User: The target is a DUF433 domain-containing protein from Acidobacteriota: MVELSLTQTTPLVQEADGTVRIPGSRVTLDTLVGAFQKGATAEQIQDSFPSISLRQIYGAIAYYLEHEAEVEAYLKMRRAEAETIRHEIESQQDTSGFKARIRARRAKLIRSP

The starting antibody Fv, numbered sequentially along each chain: VH: QVQLQESGPGLVAPSQSLSITCTVSGFSLFFAIINWVRQPPGKGLEWLGMILFGGRTSYNSALKSRLSISKDNSKSQVFLKMNSLHTDDTARYYCARTQDSAFLYWGQGTTLTVSS VL: DIVLTQSPASLSASVGETVTITCRASGNIGIKLAWYQQKQGKSPQLLVYSASFLADGVPSRFSGSGSGTQYSLKINSLQPEDFGSYYCQHRYDDVYTFGGGTKLEIK

Computed backbone of the complex, before any changes:
Amino acid sequence: MVELSLTQTTPLVQEADGTVRIPGSRVTLDTLVGAFQKGATAEQIQDSFPSISLRQIYGAIAYYLEHEAEVEAYLKMRRAEAETIRHEIESQQDTSGFKARIRARRAKLIRSP
Amino acid sequence: QVQLQESGPGLVAPSQSLSITCTVSGFSLFFAIINWVRQPPGKGLEWLGMILFGGRTSYNSALKSRLSISKDNSKSQVFLKMNSLHTDDTARYYCARTQDSAFLYWGQGTTLTVSS
Amino acid sequence: DIVLTQSPASLSASVGETVTITCRASGNIGIKLAWYQQKQGKSPQLLVYSASFLADGVPSRFSGSGSGTQYSLKINSLQPEDFGSYYCQHRYDDVYTFGGGTKLEIK
Repeated sequence: MVELSLTQTTPLVQEADGTVRIPGSRVTLDTLVGAFQKGATAEQIQDSFPSISLRQIYGAIAYYLEHEAEVEAYLKMRRAEAETIRHEIESQQDTSGFKARIRARRAKLIRSP
Repeated sequence: QVQLQESGPGLVAPSQSLSITCTVSGFSLFFAIINWVRQPPGKGLEWLGMILFGGRTSYNSALKSRLSISKDNSKSQVFLKMNSLHTDDTARYYCARTQDSAFLYWGQGTTLTVSS
Repeated sequence: DIVLTQSPASLSASVGETVTITCRASGNIGIKLAWYQQKQGKSPQLLVYSASFLADGVPSRFSGSGSGTQYSLKINSLQPEDFGSYYCQHRYDDVYTFGGGTKLEIK
């Protein structure tokens, strides 16, 4: 007797840092959804990321289409976290001292006898 | 506004089981990572475990035989269960949300006393 | 499992002083180290994540540094509101560990 499974394992895993990706790869849900939203087919996505299977790509896309609100909230939170980290790095940078050191090096090179 | 709030029984007898609920608001629990942390009176913080996407869990290895973490995304609730309580399990129990591999958002905590 | 050893276990200092609290790991933990402040009767609050990045709203007198197995939290120009307990924390794989804590008392 042949039975079709009524459930499938979603081809997504979450890292402890919160990143959601395709198991066995470094390809993120962010990357897959971004490519899909730009009109890429699953086959085109696989051409760009040959380490993942068509089943994994179609499964992730199906998951996104089933859970658009939750995935969009996840992506929004990811973008917000990236903005916070970028802002913190920029606020910690000594841009005045760094730029002064660069200008001093340039001045030495130009005036170097 | 992100909020987490713990609720539990307060007082439990030794050898019984604990069930504490973390109710969250201001964010979707779906992809959030929620941690449980406890602190015995006058002592340090101890991580108990976490729950991730899809109900996947990870536990403190010293306690994992007694711990169970589960969640209900639709109710915005995370549950901590602990069996075979000892008086040493007396502590304040917190839930906390991971952000950037650290715990940015914490609940107020709820006190559990294990006493005869 | 990685063990985090904080030192000192307790510390007394005056307002205006600079203090340093250290966290030593039993193995290399990378930069996934965080620092928390806990005032008496309150929940912990994140101060530093990824070894050196200040959490939003944390005063610039706090700074974190370190790599490998040695990490430090420095508090410049200590203020009365800085007393309390401080904890380091790391994540390795899917497991978090806290240090034993440092109690900072203001004289």

Reply: All structures and binding effects described here come from a prediction model, not from laboratory measurement.

User: What happens with VH R97->G + VL D94->S?

Reply: The mutant is a far poorer predicted binder than the starting design. VH R97 in CDR-H3 only grazes target M77, and VL D94 in CDR-L3 only grazes target A16, yet the mutant has no reliable pose. Such light contacts don't explain the loss, though glycine may loosen the base of CDR-H3.

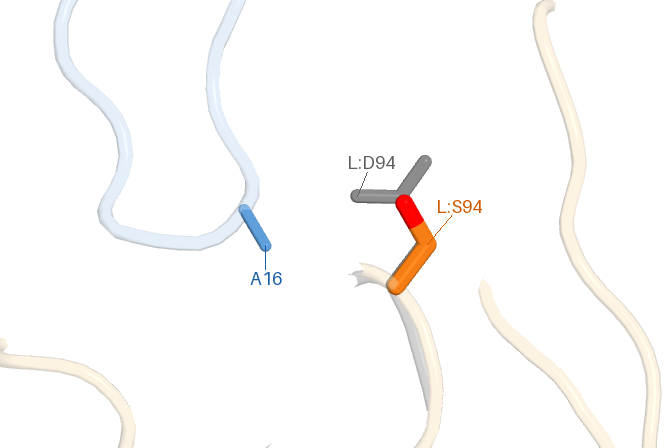
VL D94->S near target A16, overlaid on the earlier pose, with the old side chain gray, the new one orange and target residues blue. Only one of the repeated predictions is pictured each time, with dashes for its possible hydrogen bonds; only those that persist from model to model count as bonds in the text.

User: And VH F30->V?

Reply: Predicted affinity increases, making this the best design so far. In CDR-H1, the phenylalanine lies against target Y63, H67 and E70, while valine touches only E70. Fewer contacts don't explain a gain, but a compact side chain may let the loop settle more comfortably against this helix.

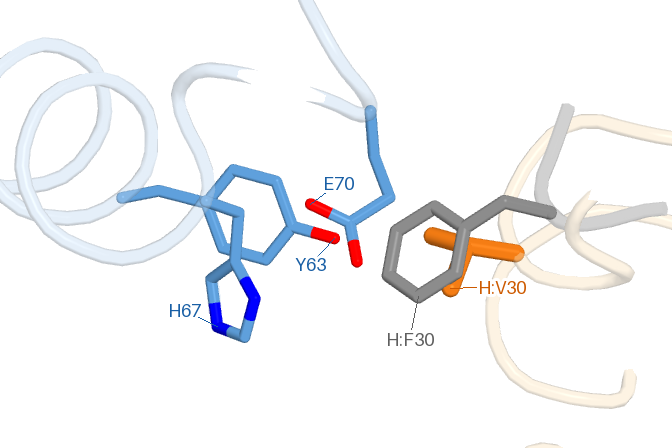
VH F30->V with target Y63, H67 and E70.

User: Next is VL F53->L + VL R91->G.

Reply: The modelled interaction gets weaker. Leucine in CDR-L2 keeps the ring's contact with target E88, but glycine in CDR-L3 gives up the arginine's hold on target A16 and D17. VH Q99 gains contact with target E81, evidently without compensating. The lost arginine is a plausible cause, though neither swap is isolated.

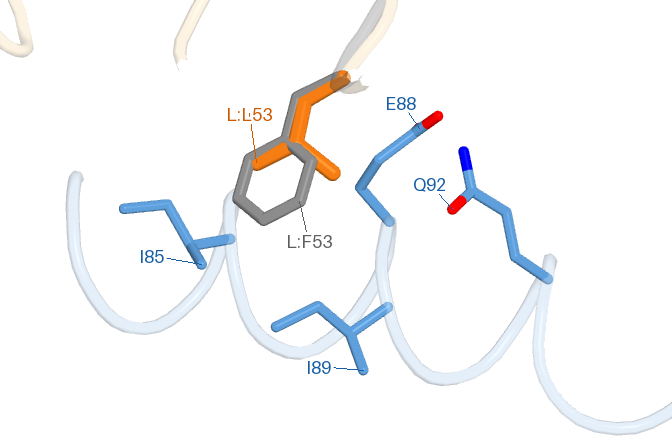
VL F53->L with target I85, E88, I89 and Q92, the old binder overlaid on the new pose.

User: How does VH V30->T + VL R91->Y fare?

Reply: It is predicted to impair binding severely, and the model cannot place the antibody with confidence. Threonine adds a hydroxyl where VH V30 meets target E70, and tyrosine replaces a flexible cation with a bulky ring beside target A16 and D17. Either could be responsible.

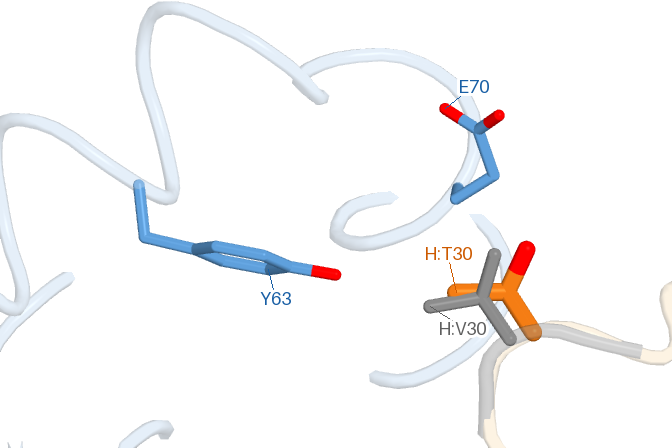
VH V30->T with target Y63 and E70.

User: What about VH R56->V + VL D93->F?

Reply: Predicted affinity decreases sharply, with no dependable pose. VH R56 in CDR-H2 hydrogen-bonds to the backbone of target Q14, which a valine side chain cannot do. VL D93 in CDR-L3 merely brushes target A16, so the lost bond is the more obvious suspect, but the new ring could also interfere.

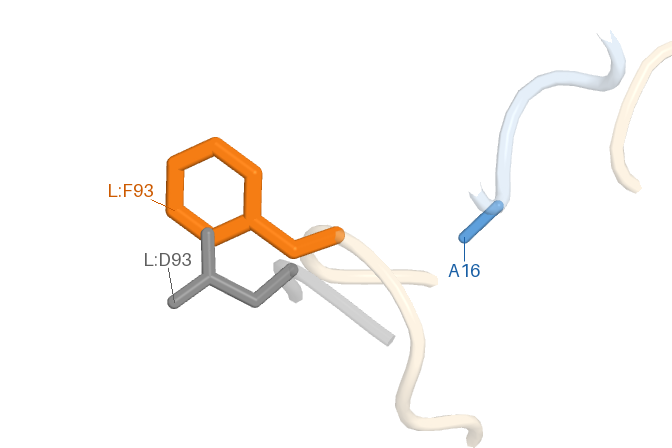
VL D93->F near target A16, overlaid on the earlier pose.

User: Take VH F31->Y + VH D100->N.

Reply: This mutant is a much poorer predicted binder, and its placement is uncertain. VH F31 in CDR-H1 nestles among target V20, Y63, E70, V71 and Y74 and makes a backbone hydrogen bond with target Q14. An added hydroxyl may fit badly in that largely hydrophobic pocket. Asparagine removes a negative charge from CDR-H3 near target E81, which should be helpful, but the effects can't be separated.

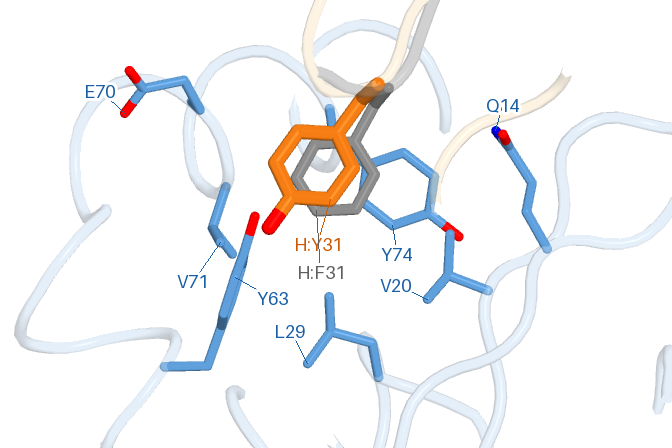
VH F31->Y among target Q14, V20, Y63, V71 and Y74, overlaid on the earlier pose.

User: What does VH I33->V + VH D100->H do?

Reply: The modelled interaction gets far weaker, and no convincing pose emerges. VH I33 in CDR-H1 rests on target Q14 and A16, and valine has less reach. Histidine removes the like-charge pairing of VH D100 with target E81, but any benefit is hidden in this combination.

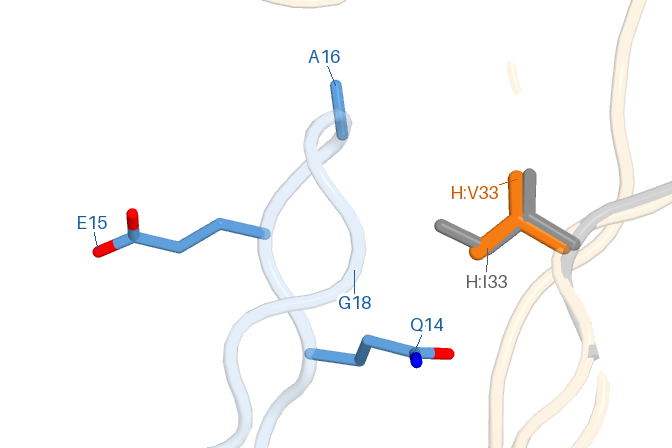
VH I33->V with target Q14, E15, A16 and G18.

User: And VH L52->N + VL F53->K?

Reply: Together they are predicted to weaken binding greatly, leaving the pose unresolved. VH L52 in CDR-H2 leans on target Q14, and VL F53 on target E88. Both swaps trade a hydrophobic surface for a polar group, which may cost more packing than a lysine near glutamate can repay.

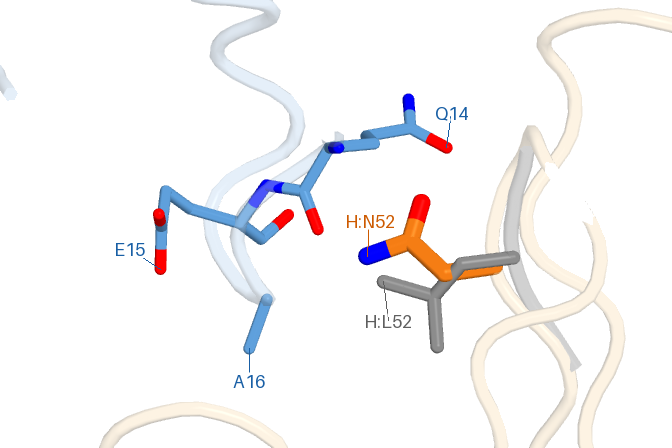
VH L52->N near target Q14, E15 and A16, overlaid on the earlier pose.

User: What about VH I33->V alone?

Reply: Predicted affinity decreases steeply. Valine keeps target Q14 but loses A16. VH T98 and Q99 pick up contacts with target D17 and E81, while VL D94 ends up near the like-charged target E15. Removing one methyl group seems to shift the interface unfavorably in this background.

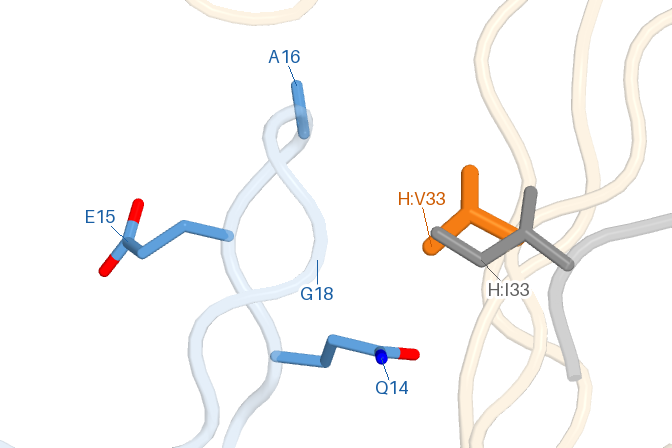
VH I33->V beside target Q14, E15, A16 and G18.

User: Next comes VH F31->Y + VL Y96->H.

Reply: The result is a far poorer predicted binder with no trustworthy pose. VL Y96 in CDR-L3 has only a glancing contact with target A16, whereas VH F31 fills the pocket around target Y63, V71 and Y74. Both mutants with tyrosine there fare badly, suggesting that the pocket dislikes the hydroxyl, although each carries another swap.

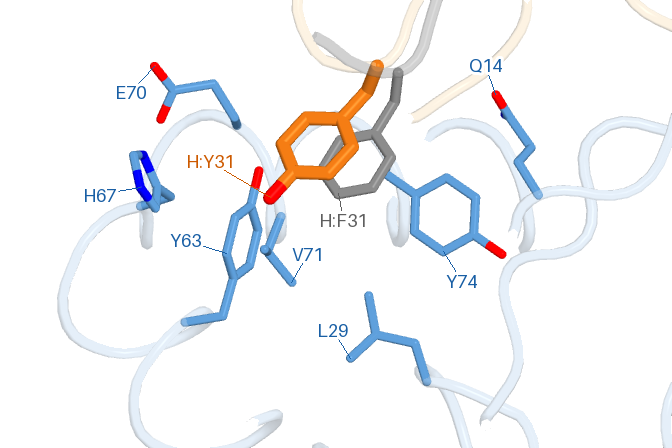
VH F31->Y among target L29, Y63, V71 and Y74, overlaid on the earlier pose.

User: How about VL F53->I + VL R91->S?

Reply: This pair is predicted to impair binding. Isoleucine still meets target E88, but serine makes no lasting contact where arginine reaches target A16 and D17. As with leucine and glycine earlier, the cost could come from the missing ring, the shortened VL 91 side chain, or both.

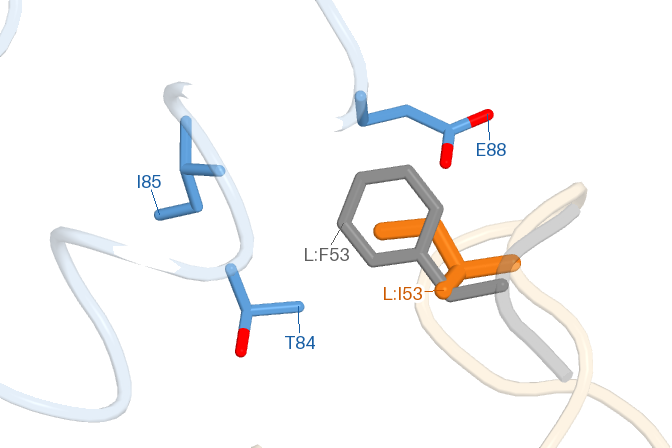
VL F53->I with target T84, I85 and E88.

User: And VH S101->A?

Reply: The modelled interaction gets weaker. The CDR-H3 serine just brushes target D17, and alanine has no persistent target contact here. So faint a contact explains little, though the hydroxyl may help position the loop in this background.

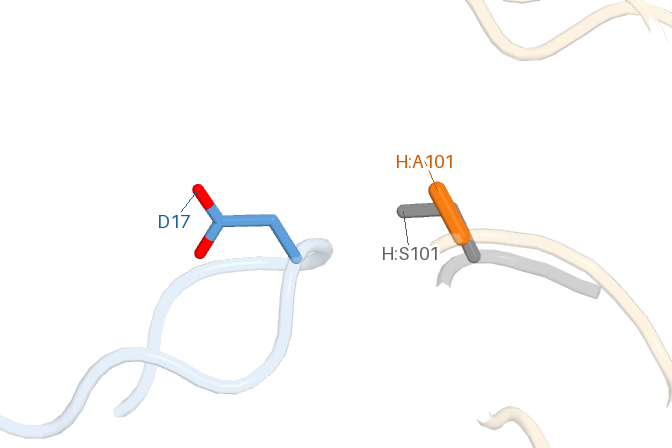
VH S101->A near target D17.

User: What happens with VH I33->V + VH D100->F?

Reply: It is a better predicted binder and becomes the best design so far, carrying both swaps forward. In place of an aspartate that repels target E81, phenylalanine lies along target E81, T84 and I85 and makes a backbone hydrogen bond with E81. VH V33 again loses target A16. Elsewhere, VH T98 meets target D17, VL F53 reaches target I89, and VL R91 forms a salt bridge with target D17. Since the valine alone is strongly unfavorable, the gain points to phenylalanine, which presumably suits the helix's nonpolar surface.

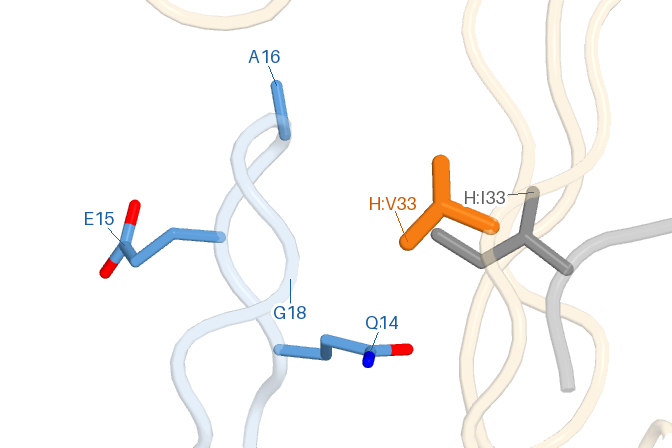
VH I33->V next to target Q14, E15, A16 and G18.

User: What about VH S58->A + VL R91->I?

Reply: Predicted affinity is essentially unchanged, and neither swap is kept. VH 58 in CDR-H2 stays clear of the target with either residue. Isoleucine loses the salt bridge to target D17 and only skims A16. The VH T98 contact with target D17 also goes, as does a VL Y96 hydrogen bond to the target A16 backbone. The contacts don't explain this tolerance, but the salt bridge appears dispensable here.

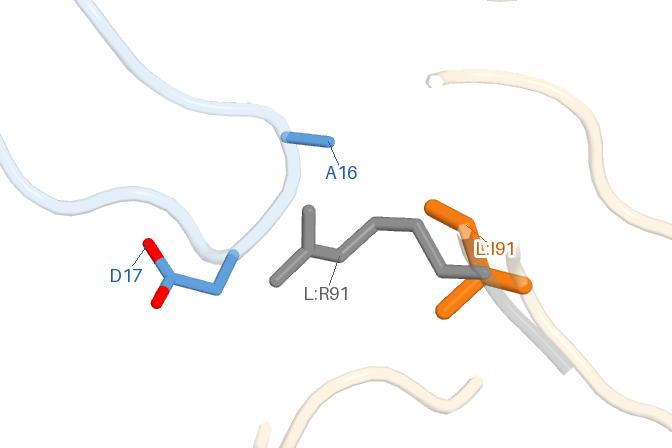
VL R91->I with target A16 and D17.

User: Take VH V30->F + VL R91->K.

Reply: These swaps are predicted to weaken binding substantially. The restored phenylalanine regains target Y63 and H67, but its neighbor VH F31 loses target L29. Lysine touches target A16 and D17 without the salt bridge. A bulky VH 30 may keep F31 from seating deeply, which fits the earlier gain with valine, though lysine may contribute.

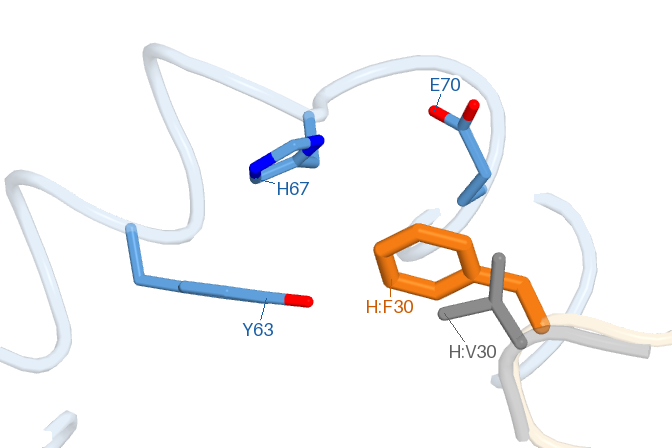
VH V30->F with target Y63, H67 and E70.

User: And VL F53->R?

Reply: This mutant is a poorer predicted binder. Arginine keeps contact with target E88 and I89 and adds a salt bridge to E88, while VL L54 gains a backbone hydrogen bond to that residue. However, the ring's contact with target Q92 disappears. An exposed charge pair is probably worth less here than aromatic packing along the helix.

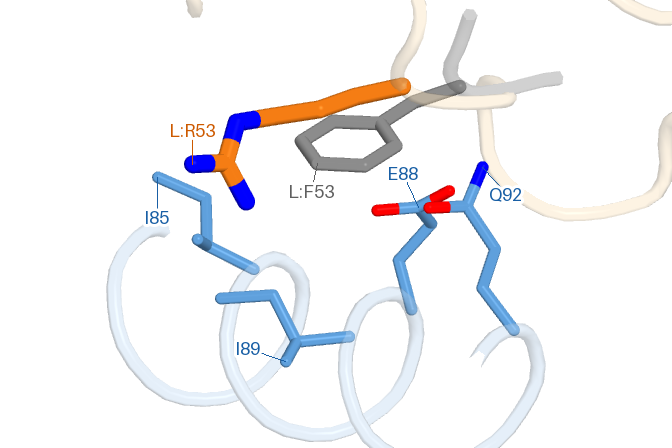
VL F53->R with target I85, E88, I89 and Q92.

User: How does VH F100->W fare?

Reply: Predicted affinity decreases by a wide margin. Tryptophan still touches target T84 and I85 but loses both the packing and the backbone hydrogen bond with target E81. The larger ring system may hold the loop away from the helix.

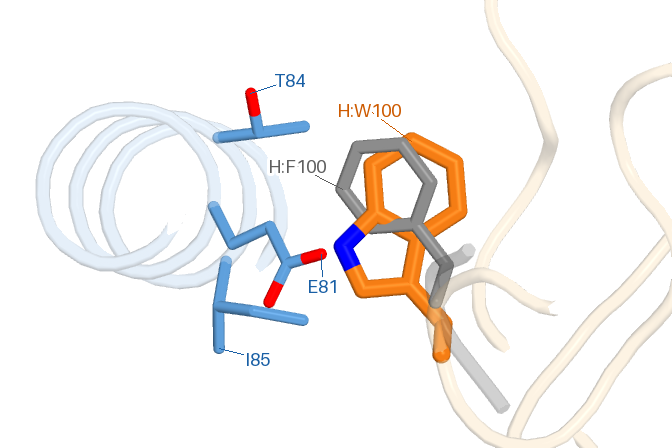
VH F100->W with target E81, T84 and I85.

User: What does VH T98->L + VH S101->A do?

Reply: The modelled interaction gets stronger, and both swaps are kept. In CDR-H3, leucine retains threonine's contact with target D17, while alanine sits against D17 where serine only grazes D17 and E81. The nonpolar pair may fit this target loop more snugly. Alanine alone is unfavorable in an earlier background, so leucine or the changed surroundings probably matter, but leucine is never tested alone.

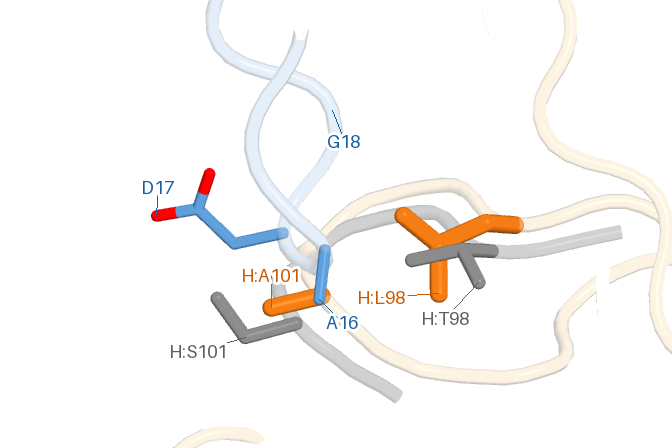
VH T98->L + VH S101->A with target A16, D17 and G18.

User: Which design is best overall, and what does this target want?

Reply: The best carries VH F30->V + I33->V + T98->L + D100->F + S101->A, with VL unchanged. It is a far better predicted binder than the start, with a confidently modelled interface.

Its sequences are: VH: QVQLQESGPGLVAPSQSLSITCTVSGFSLVFAVINWVRQPPGKGLEWLGMILFGGRTSYNSALKSRLSISKDNSKSQVFLKMNSLHTDDTARYYCARLQFAAFLYWGQGTTLTVSS VL: DIVLTQSPASLSASVGETVTITCRASGNIGIKLAWYQQKQGKSPQLLVYSASFLADGVPSRFSGSGSGTQYSLKINSLQPEDFGSYYCQHRYDDVYTFGGGTKLEIK

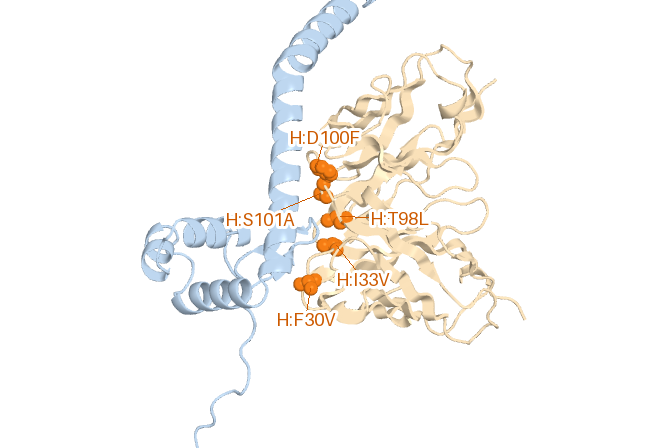
The final complex, with the target pale blue, the binder pale orange and the changed side chains as orange spheres.

The predictions favor phenylalanine at VH 31, in the pocket lined by target V20, L29, Y63, V71 and Y74, with a compact valine beside it at VH 30. Target Q14 is held by hydrogen bonds from VH F31, F53 and R56 and by packing from VH L52 and V33. Along the target helix from E81 to Q92, they favor phenylalanine at both VH 100 and VL 53. At target A16 and D17, the preferred combination is VH L98 and A101 with VL R91, although isoleucine is tolerated at VL 91 in one paired mutant.

The predictions disfavor aspartate or tryptophan at VH 100 and arginine at VL 53, despite its salt bridge. On evidence from paired swaps only, they also argue against tyrosine at VH 31, very small residues at VL 91, and giving up VH L52 or R56. VH V33 and A101 are each unfavorable as single swaps, so they are best kept with their accompanying CDR-H3 changes.